Substitutions in a minibinder against a TetR/AcrR family transcriptional regulator

The target was a TetR/AcrR family transcriptional regulator, or one domain of it: MSPSSSGARISSTARIGRVGRERKKGVVVAKSSKAEQAETRTSARRAAILVAARDRAEAEGWAAVTTRRLAEAIGYSQPVLYGHFRGGKTEIMRAVALEGFVELRLRCAAAVEQAADASAVDALAGAYLDFAGDHPAVYEAMFAQPIGARFAEEGNEPELRGAFTVLAEVIGDDTAAEVFWSALHGMSLLEAAGRMKIEDRTRRIGELTARFP

The starting design was a minibinder of 67 residues: MTEIEQNARDIVRLQKKVAALQRRVSSLKASGASGEKLDAAEFKLGDAQDMLSETQQYYAKQVRKAQ

Co-folded model of the target and the binder:
């Protein structure tokens, strides 16, 4: 379980779980070093690339996202982008997708925390569908790419596991959570395609959650 | 335009950006500015310098390979 705050969106909150928490040996060091300042710029630049990619994808679709267009839009160069994302667009999309799983987890967890116990499953479903509707390009990257074992080289994607863990804890069974997730995914895609009446969403959620008491 | 030519154009653009930011930092210091404004300007200058250095290193490698 990850008790520290994982950053939600592109903001580096996921990467800054502990602000400036350094082990001190009795002497307080308040100011950042030149090395720390350089690391801050590097992190900010990486984050700026991801924000630009997400924003363009949400506005124009992923086909409109290229390393050349990103570099031009934010005043960088392609070498700078490849310095942060050696795999280019594919690696950028995977990074956006991982941030999407973090945001999904946080929104679902918050909705469950605010709900009465009897409505926790309904609240979870609503938050999931809201996230997918609010961020259709991020959602596309999260599920249309082979996200998983490849990013971490060890086959671990903590961001994906964290999002699944929220669902599994609410549902109470891993296999049932997989089925629940599959249903929400299908509903998200059908809603995005205009194949489901949005005004019936609350009723559809009720039909789904009735099978997951 | 070739990747080498594009990187060369980016280097010129980044050099101009660094020069402009250097002037802004100098101007802020001369006026006695401190705090957030100076810190923000110095951050942007460092960022532009990082990008210029990265682009120049890559360009130099490309020119050598093209020879």
């Amino acid at each position: 379980m990850s008790p520290s705050s994982s950053g939600a969106r592109i903001s580096s909150t996921a990467r800054i779980g502990r602000v400036g928490r350094e082990r001190k040996k009795g002497v307080v060091v308040a100011k950042s070093s030149k090395a720390e300042q350089a690391e801050t710029r590097t992190s900010a630049r990486r984050a700026a690339i991801l924000v630009a990619a997400r924003d363009r994808a949400e506005a124009e679709g992923w086909a409109a996202v290229t390393t050349r267009r990103l570099a031009e839009a934010i005043g960088y160069s392609q070498p700078v982008l490849y310095g942060h994302f050696r795999g280019g667009k594919t690696e950028i999309m995977r990074a956006v997708a991982l941030e999407g799983f973090v945001e999904l987890r946080l929104r679902c967890a918050a909705a469950v925390e605010q709900a009465a116990d009897a409505s926790a499953v309904d609240a979870l479903a609503g938050a999931y569908l809201d996230f997918a509707g609010d961020h259709p390009a991020v959602y596309e990257a999260m599920f249309a790419q082979p996200i998983g074992a490849r990013f971490a080289e060890e086959g671990n994607e903590p961001e994906l596991r964290g999002a699944f863990t929220v669902l599994a804890e609410v549902i109470g069974d891993d296999t049932a959570a997989e089925v629940f997730w599959s249903a929400l995914h299908g509903m998200s895609l059908l809603e995005a395609a205009g194949r489901m009446k949005i005004e019936d969403r609350t009723r559809r959620i009720g039909e789904l959650t009735a099978r997951f008491p | 335009m070739t990747e080498i030519e594009q990187n060369a154009r980016d280097i010129v653009r980044l050099q101009k950006k660094v020069a402009a930011l250097q002037r802004r930092v100098s101007s802020l210091k001369a006026s006695g500015a401190s705090g957030e404004k100076l810190d923000a300007a110095e951050f942007k200058l460092g960022d532009a310098q990082d990008m210029l250095s990265e682009t120049q290193q890559y360009y130099a490698k490309q020119v050598r390979k093209a020879q």

The site combined a basic helical patch, around target R41 and R45, with the loop G75, Y76 and S77 and the nonpolar P79 and V80 beyond it. The binder met this surface with two helices. All structures were computed, and the effect of each substitution was inferred from them rather than measured. Each step was made on the running best, initially the starting design.

The first step, G46E+M51V, was predicted to be a large regression from the running best. Binder G46 had only grazed target R41, while M51 had rested against target R45, Y76 and V80. The variant could not be placed reliably. Valine may have been too short to span methionine's partners, although its effect was not separated from the glutamate's.

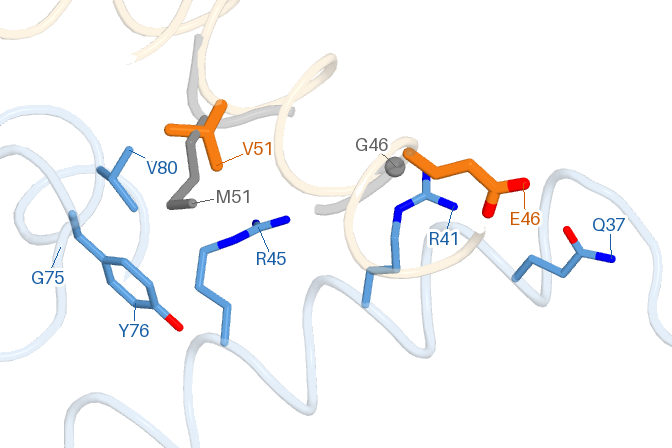
M51V and G46E on the earlier pose near target R41, R45, Y76 and V80, with old side chains gray, new ones orange and target residues blue. Dashes in these pictures mark polar contacts in a single prediction; the text goes by what most predictions agree on, which may be fewer bonds.

Within the binder, D10E+D47E sharply decreased predicted affinity. D10 had lain against target S77, and D47 had formed a salt bridge with target R45. No dependable pose remained. Both substitutions preserved charge, which suggested that side-chain length mattered at one position or both.

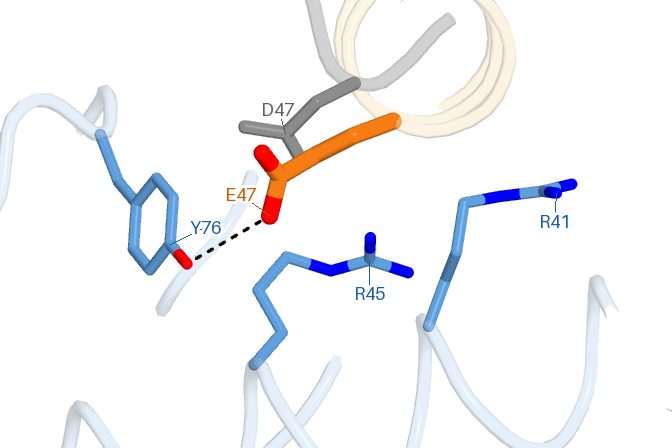
D47E beside target R41, R45 and Y76.

Binding was next modelled for Q6L+D50R, which hurt it badly. Binder Q6 had skimmed target R68, E72 and Q78, whereas D50 had formed salt bridges with target R41 and R45. The variant found no settled position, plausibly because arginine turned that attraction into repulsion.

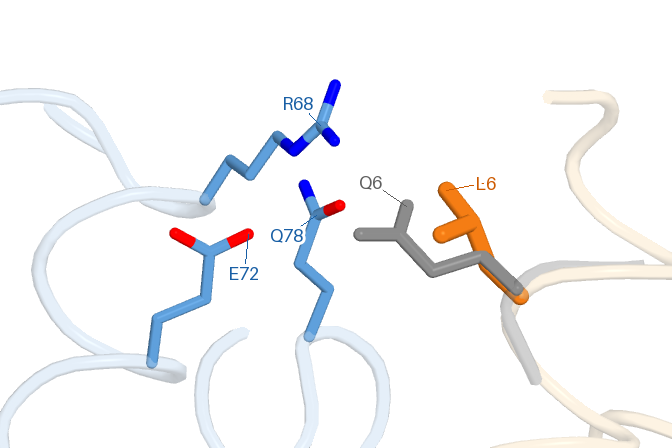
Q6L on the earlier pose, with target R68, E72 and Q78.

Between Q6L+R13L and the running best, the predicted advantage lay heavily with the running best. Binder R13 had donated hydrogen bonds to the backbone of target G75 and Y76, which a leucine side chain cannot do. That loss may explain why the pose became uncertain, but Q6L could have contributed.

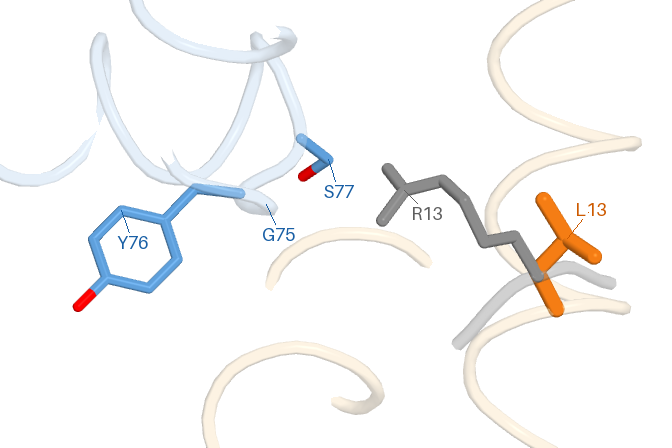
R13L beside target G75, Y76 and S77.

G46Q+E54H was a computed regression from the running best. Binder Q46 reached target R41, and H54 kept the glutamate's contact with target V80 while lying against P79 and hydrogen bonding to its backbone. Binder D50, however, stopped packing against target R45, a loss that perhaps outweighed these additions.

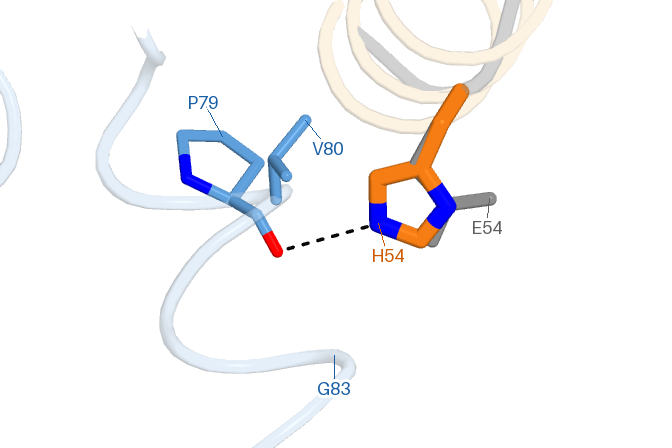
E54H near target P79, V80 and G83, with the old binder laid onto the new pose.

The R9K+G46A change increased the binder's predicted affinity, and both substitutions were carried forward. Binder position 9 made no lasting contact with either side chain. Alanine at 46 settled against target R41, which glycine had scarcely reached. Its methyl group may have filled a small gap, and alanine also favors a helix more than glycine does, though G46A was not tested alone.

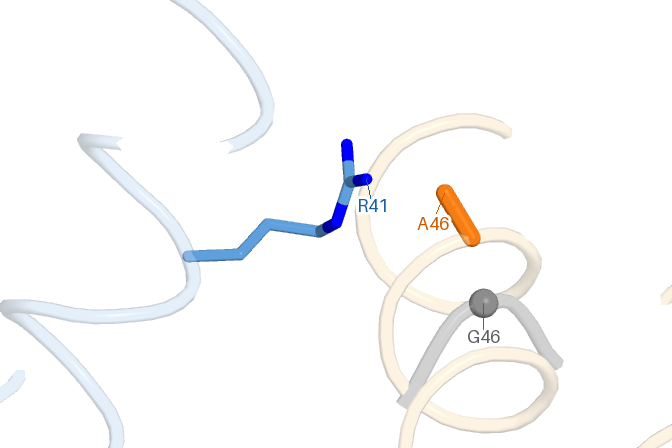
G46A beside target R41.

Binding was evaluated for N7I+K37E+K61E, which hurt it greatly in the prediction. Binder I7 touched target P79 as asparagine had, and binder positions 37 and 61 had no steady partners before or after. The contacts did not explain the result.

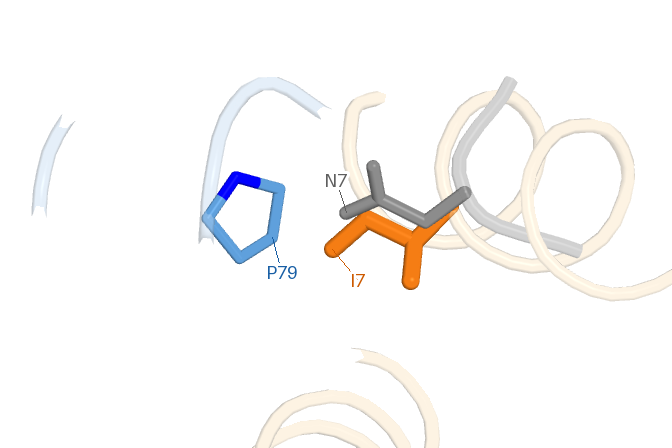
N7I beside target P79.

With L14F+K44R set against the running best, the predicted advantage went to the variant, and both substitutions were kept. Binder L14 had merely brushed target G75, but F14 lay against target Y76 and S77. Binder position 44 remained without a stable contact. The larger aromatic side chain, covering more of the loop, was the likelier cause, although the pair was not separated.

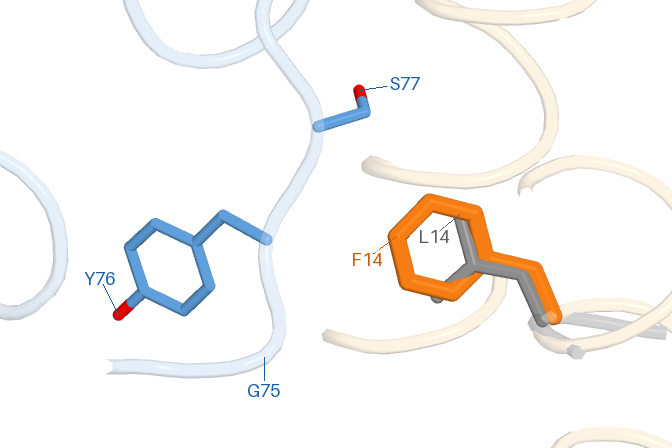
L14F with target G75, Y76 and S77.

K37E+F43Y+E54I was a predicted improvement and became the running best. Binder Y43 leaned on target R41 as phenylalanine had, and I54 retained the contacts that glutamate by then made with target P79 and V80. Elsewhere, binder T55 gained packing against target P79, and binder Y58 against target Y82. Isoleucine plausibly suited its nonpolar neighbors better than a carboxylate, but the credit belonged to the set. K37E, still without a regular partner, had now appeared in both a loss and a gain.

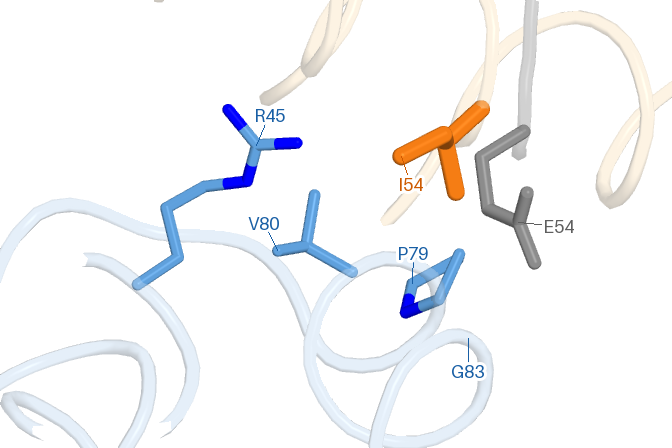
E54I with target R45, P79, V80 and G83.

Within the binder, N7T+Y43F+D47T greatly lowered the expected affinity. The original residues had met target P79, R41 and R45, respectively, and the variant had no trustworthy pose. Threonine could not reproduce the salt bridge of D47, a plausible cause among these changes.

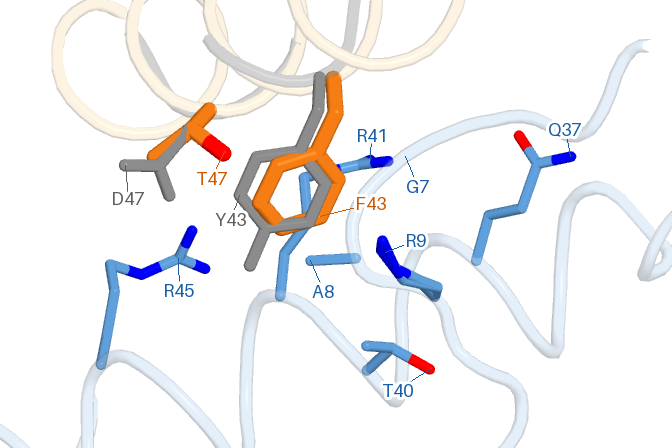
Y43F and D47T on the earlier pose, near target T40, R41 and R45.

Binding was computed for R13F+D47E, which weakened it severely. The complex was too uncertain for new contacts to be read. Phenylalanine lacked arginine's donors for the backbone of target G75 and Y76, and glutamate lengthened the acid facing target R45. Either could have been responsible.

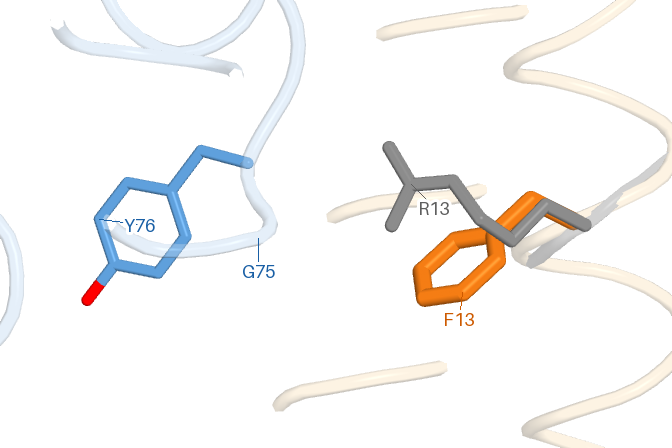
R13F on the earlier pose, beside target G75 and Y76.

The comparison of E3Q+A46L+M51D with the running best strongly favored the latter in predicted binding. Binder Q3 remained marginal near target Q78, and L46 still met target R41. D51 gave up methionine's contact with target R45, kept Y76 and V80, and hydrogen bonded to S77. Binder F14 gained contact with target G75, and binder D47 both packing and a hydrogen bond with target Y76. Yet binder N7 left target P79, and R13 lost its hydrogen bonds to the target loop. The cost of burying a charge in place of methionine may have exceeded the value of the new bonds.

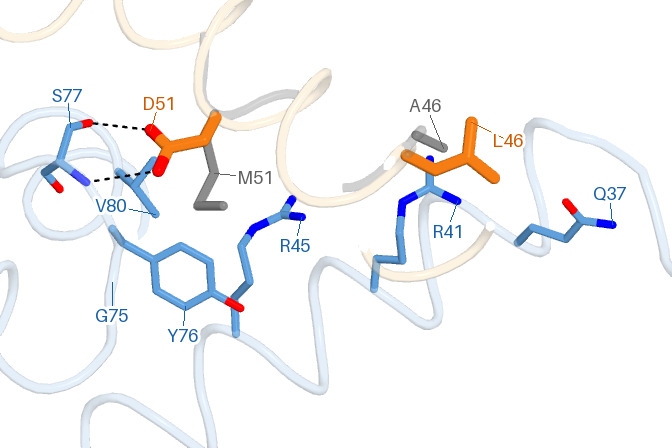
M51D and A46L with target R41, R45, Y76, S77 and V80.

Y43F+Y58K was a large predicted regression from the running best. Binder F43 stayed against target R41, while K58 kept target P79 but lost Y82. The binder shifted, and its T55 no longer packed against target P79. Flexible lysine was probably a poor replacement for the broad ring at 58, though removing the hydroxyl at 43 may also have mattered.

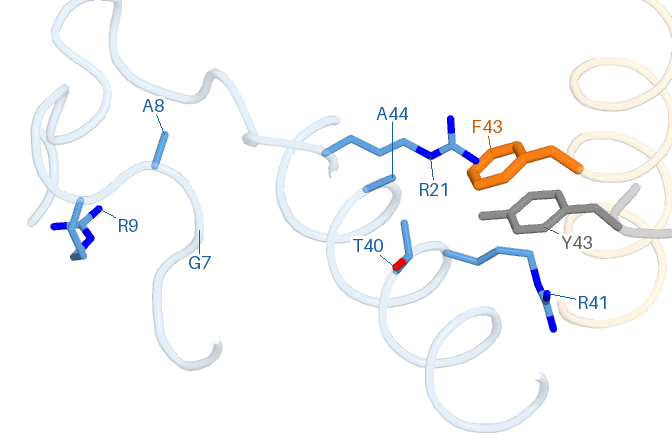
Y43F near target T40, R41 and A44.

The R13K+A46K+D47N change steeply decreased the binder's modelled affinity. No credible pose emerged. The substitutions shortened the donor to the target loop, put a positive charge beside target R41 and neutralized a partner of target R45. Together they presumably made the binder a poorer match for the basic patch.

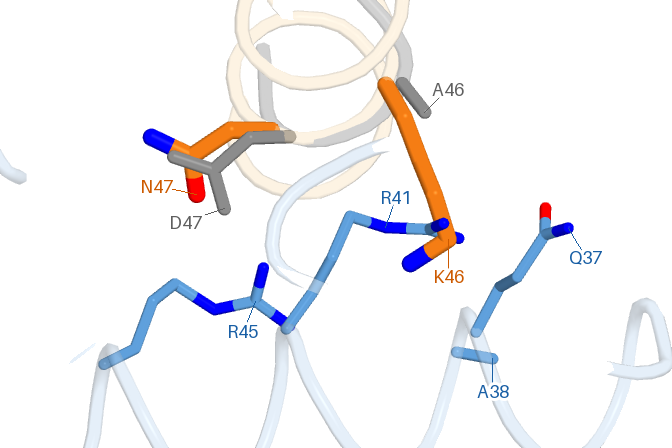
D47N and A46K on the earlier pose, near target R41 and R45.

Binding was predicted for R13L+D39N+Y43E, which reduced it greatly. Binder E43 traded the ring's packing for a salt bridge with target R41 and contact with Q37, and binder D47 also came against target R41. Binder position 39 stayed unengaged, while L13 had no consistent hold on the target. The new ion pair apparently could not compensate for losing the loop hydrogen bonds, the ring, or both.

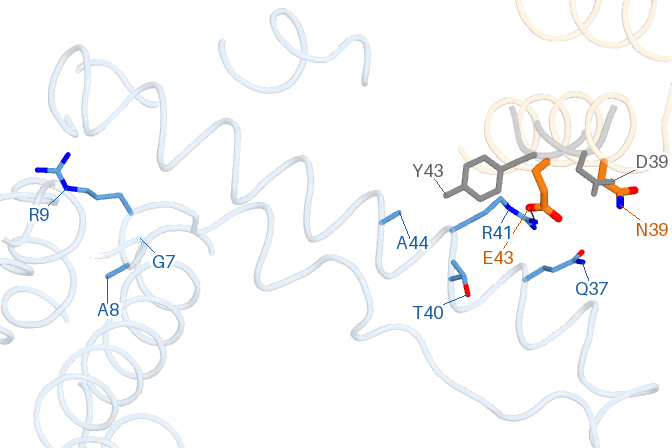
Y43E and D39N with target Q37, T40, R41 and A44.

Between D50L+I54Y and the running best, the computed advantage went to the running best by a wide margin. The variant's placement was unresolved. Leucine could not form the salt bridges to target R41 and R45, and tyrosine may have been too bulky where isoleucine had met target P79 and V80.

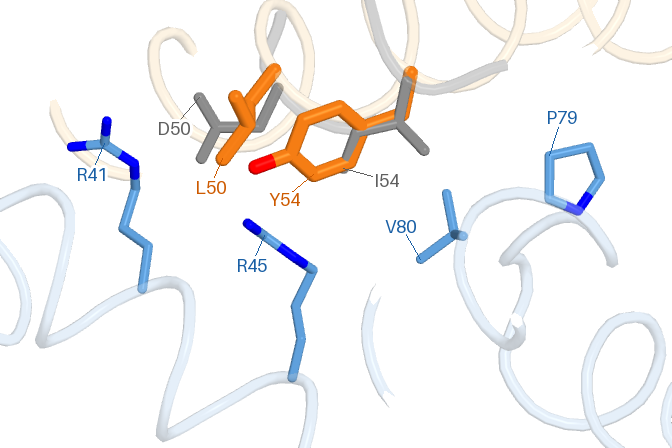
I54Y and D50L on the earlier pose, with target R41, R45, P79 and V80.

E3L+Y43K+D50N was predicted to fall far below the running best. It too lacked a reliable pose. Binder E3 had made only glancing contact with target Q78 and Y82, so the likelier causes were the lysine replacing a ring beside target R41 and the neutral amide replacing an acid paired with target R41 and R45.

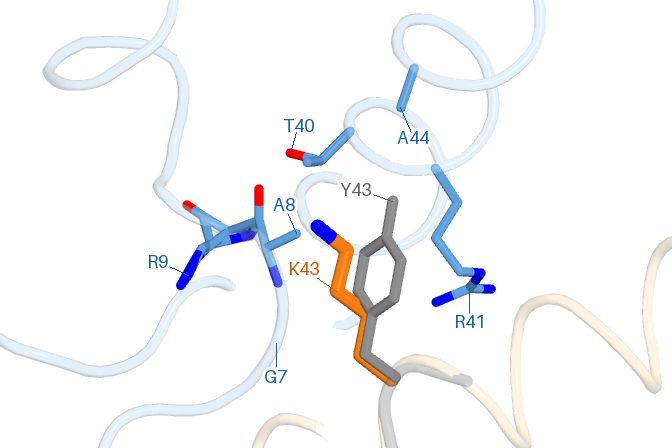
Y43K on the earlier pose, near target T40, R41 and A44.

The best design overall carried R9K+L14F+K37E+F43Y+K44R+G46A+E54I. Its interface was modelled with confidence, and its predicted binding was far better than that of the starting design.

Its sequence was: MTEIEQNAKDIVRFQKKVAALQRRVSSLKASGASGEELDAAEYRLADAQDMLSITQQYYAKQVRKAQ

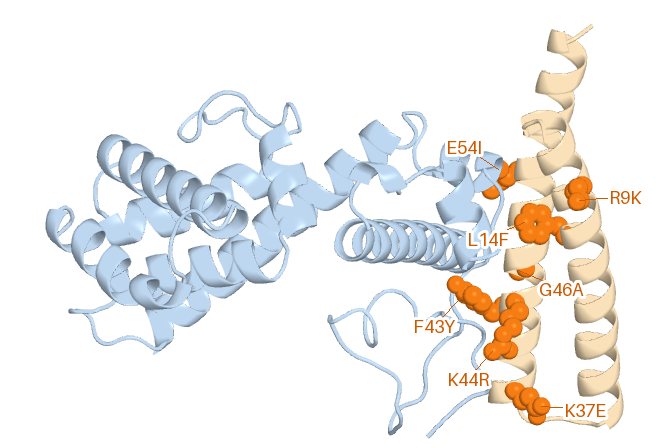
The final complex, with the target pale blue, the binder pale orange and side chains that differ from the start as orange spheres.

At target R41 and R45, the predictions favored aspartates at binder positions 47 and 50, with a small alanine at 46 and a tyrosine at 43 against R41. Along the target loop from G75 to S77, they favored binder R13 as a donor to the backbone and an aromatic ring at 14, alongside the retained D10 and the hydrogen-bonding T55. Around target P79 and V80, the preferred binder surface was largely nonpolar: M51 reaching across to target R45 and Y76, I54 nearby, and Y58 extending to target Y82, with N7 also resting on the proline.

The predictions disfavored variants that neutralized, reversed or lengthened the central acids, placed lysine beside target R41, or replaced binder N7, R13, M51 or Y58. Added hydrogen bonds and salt bridges did not rescue variants that gave up established contacts. Because every step combined substitutions, these preferences for individual positions remained inferences.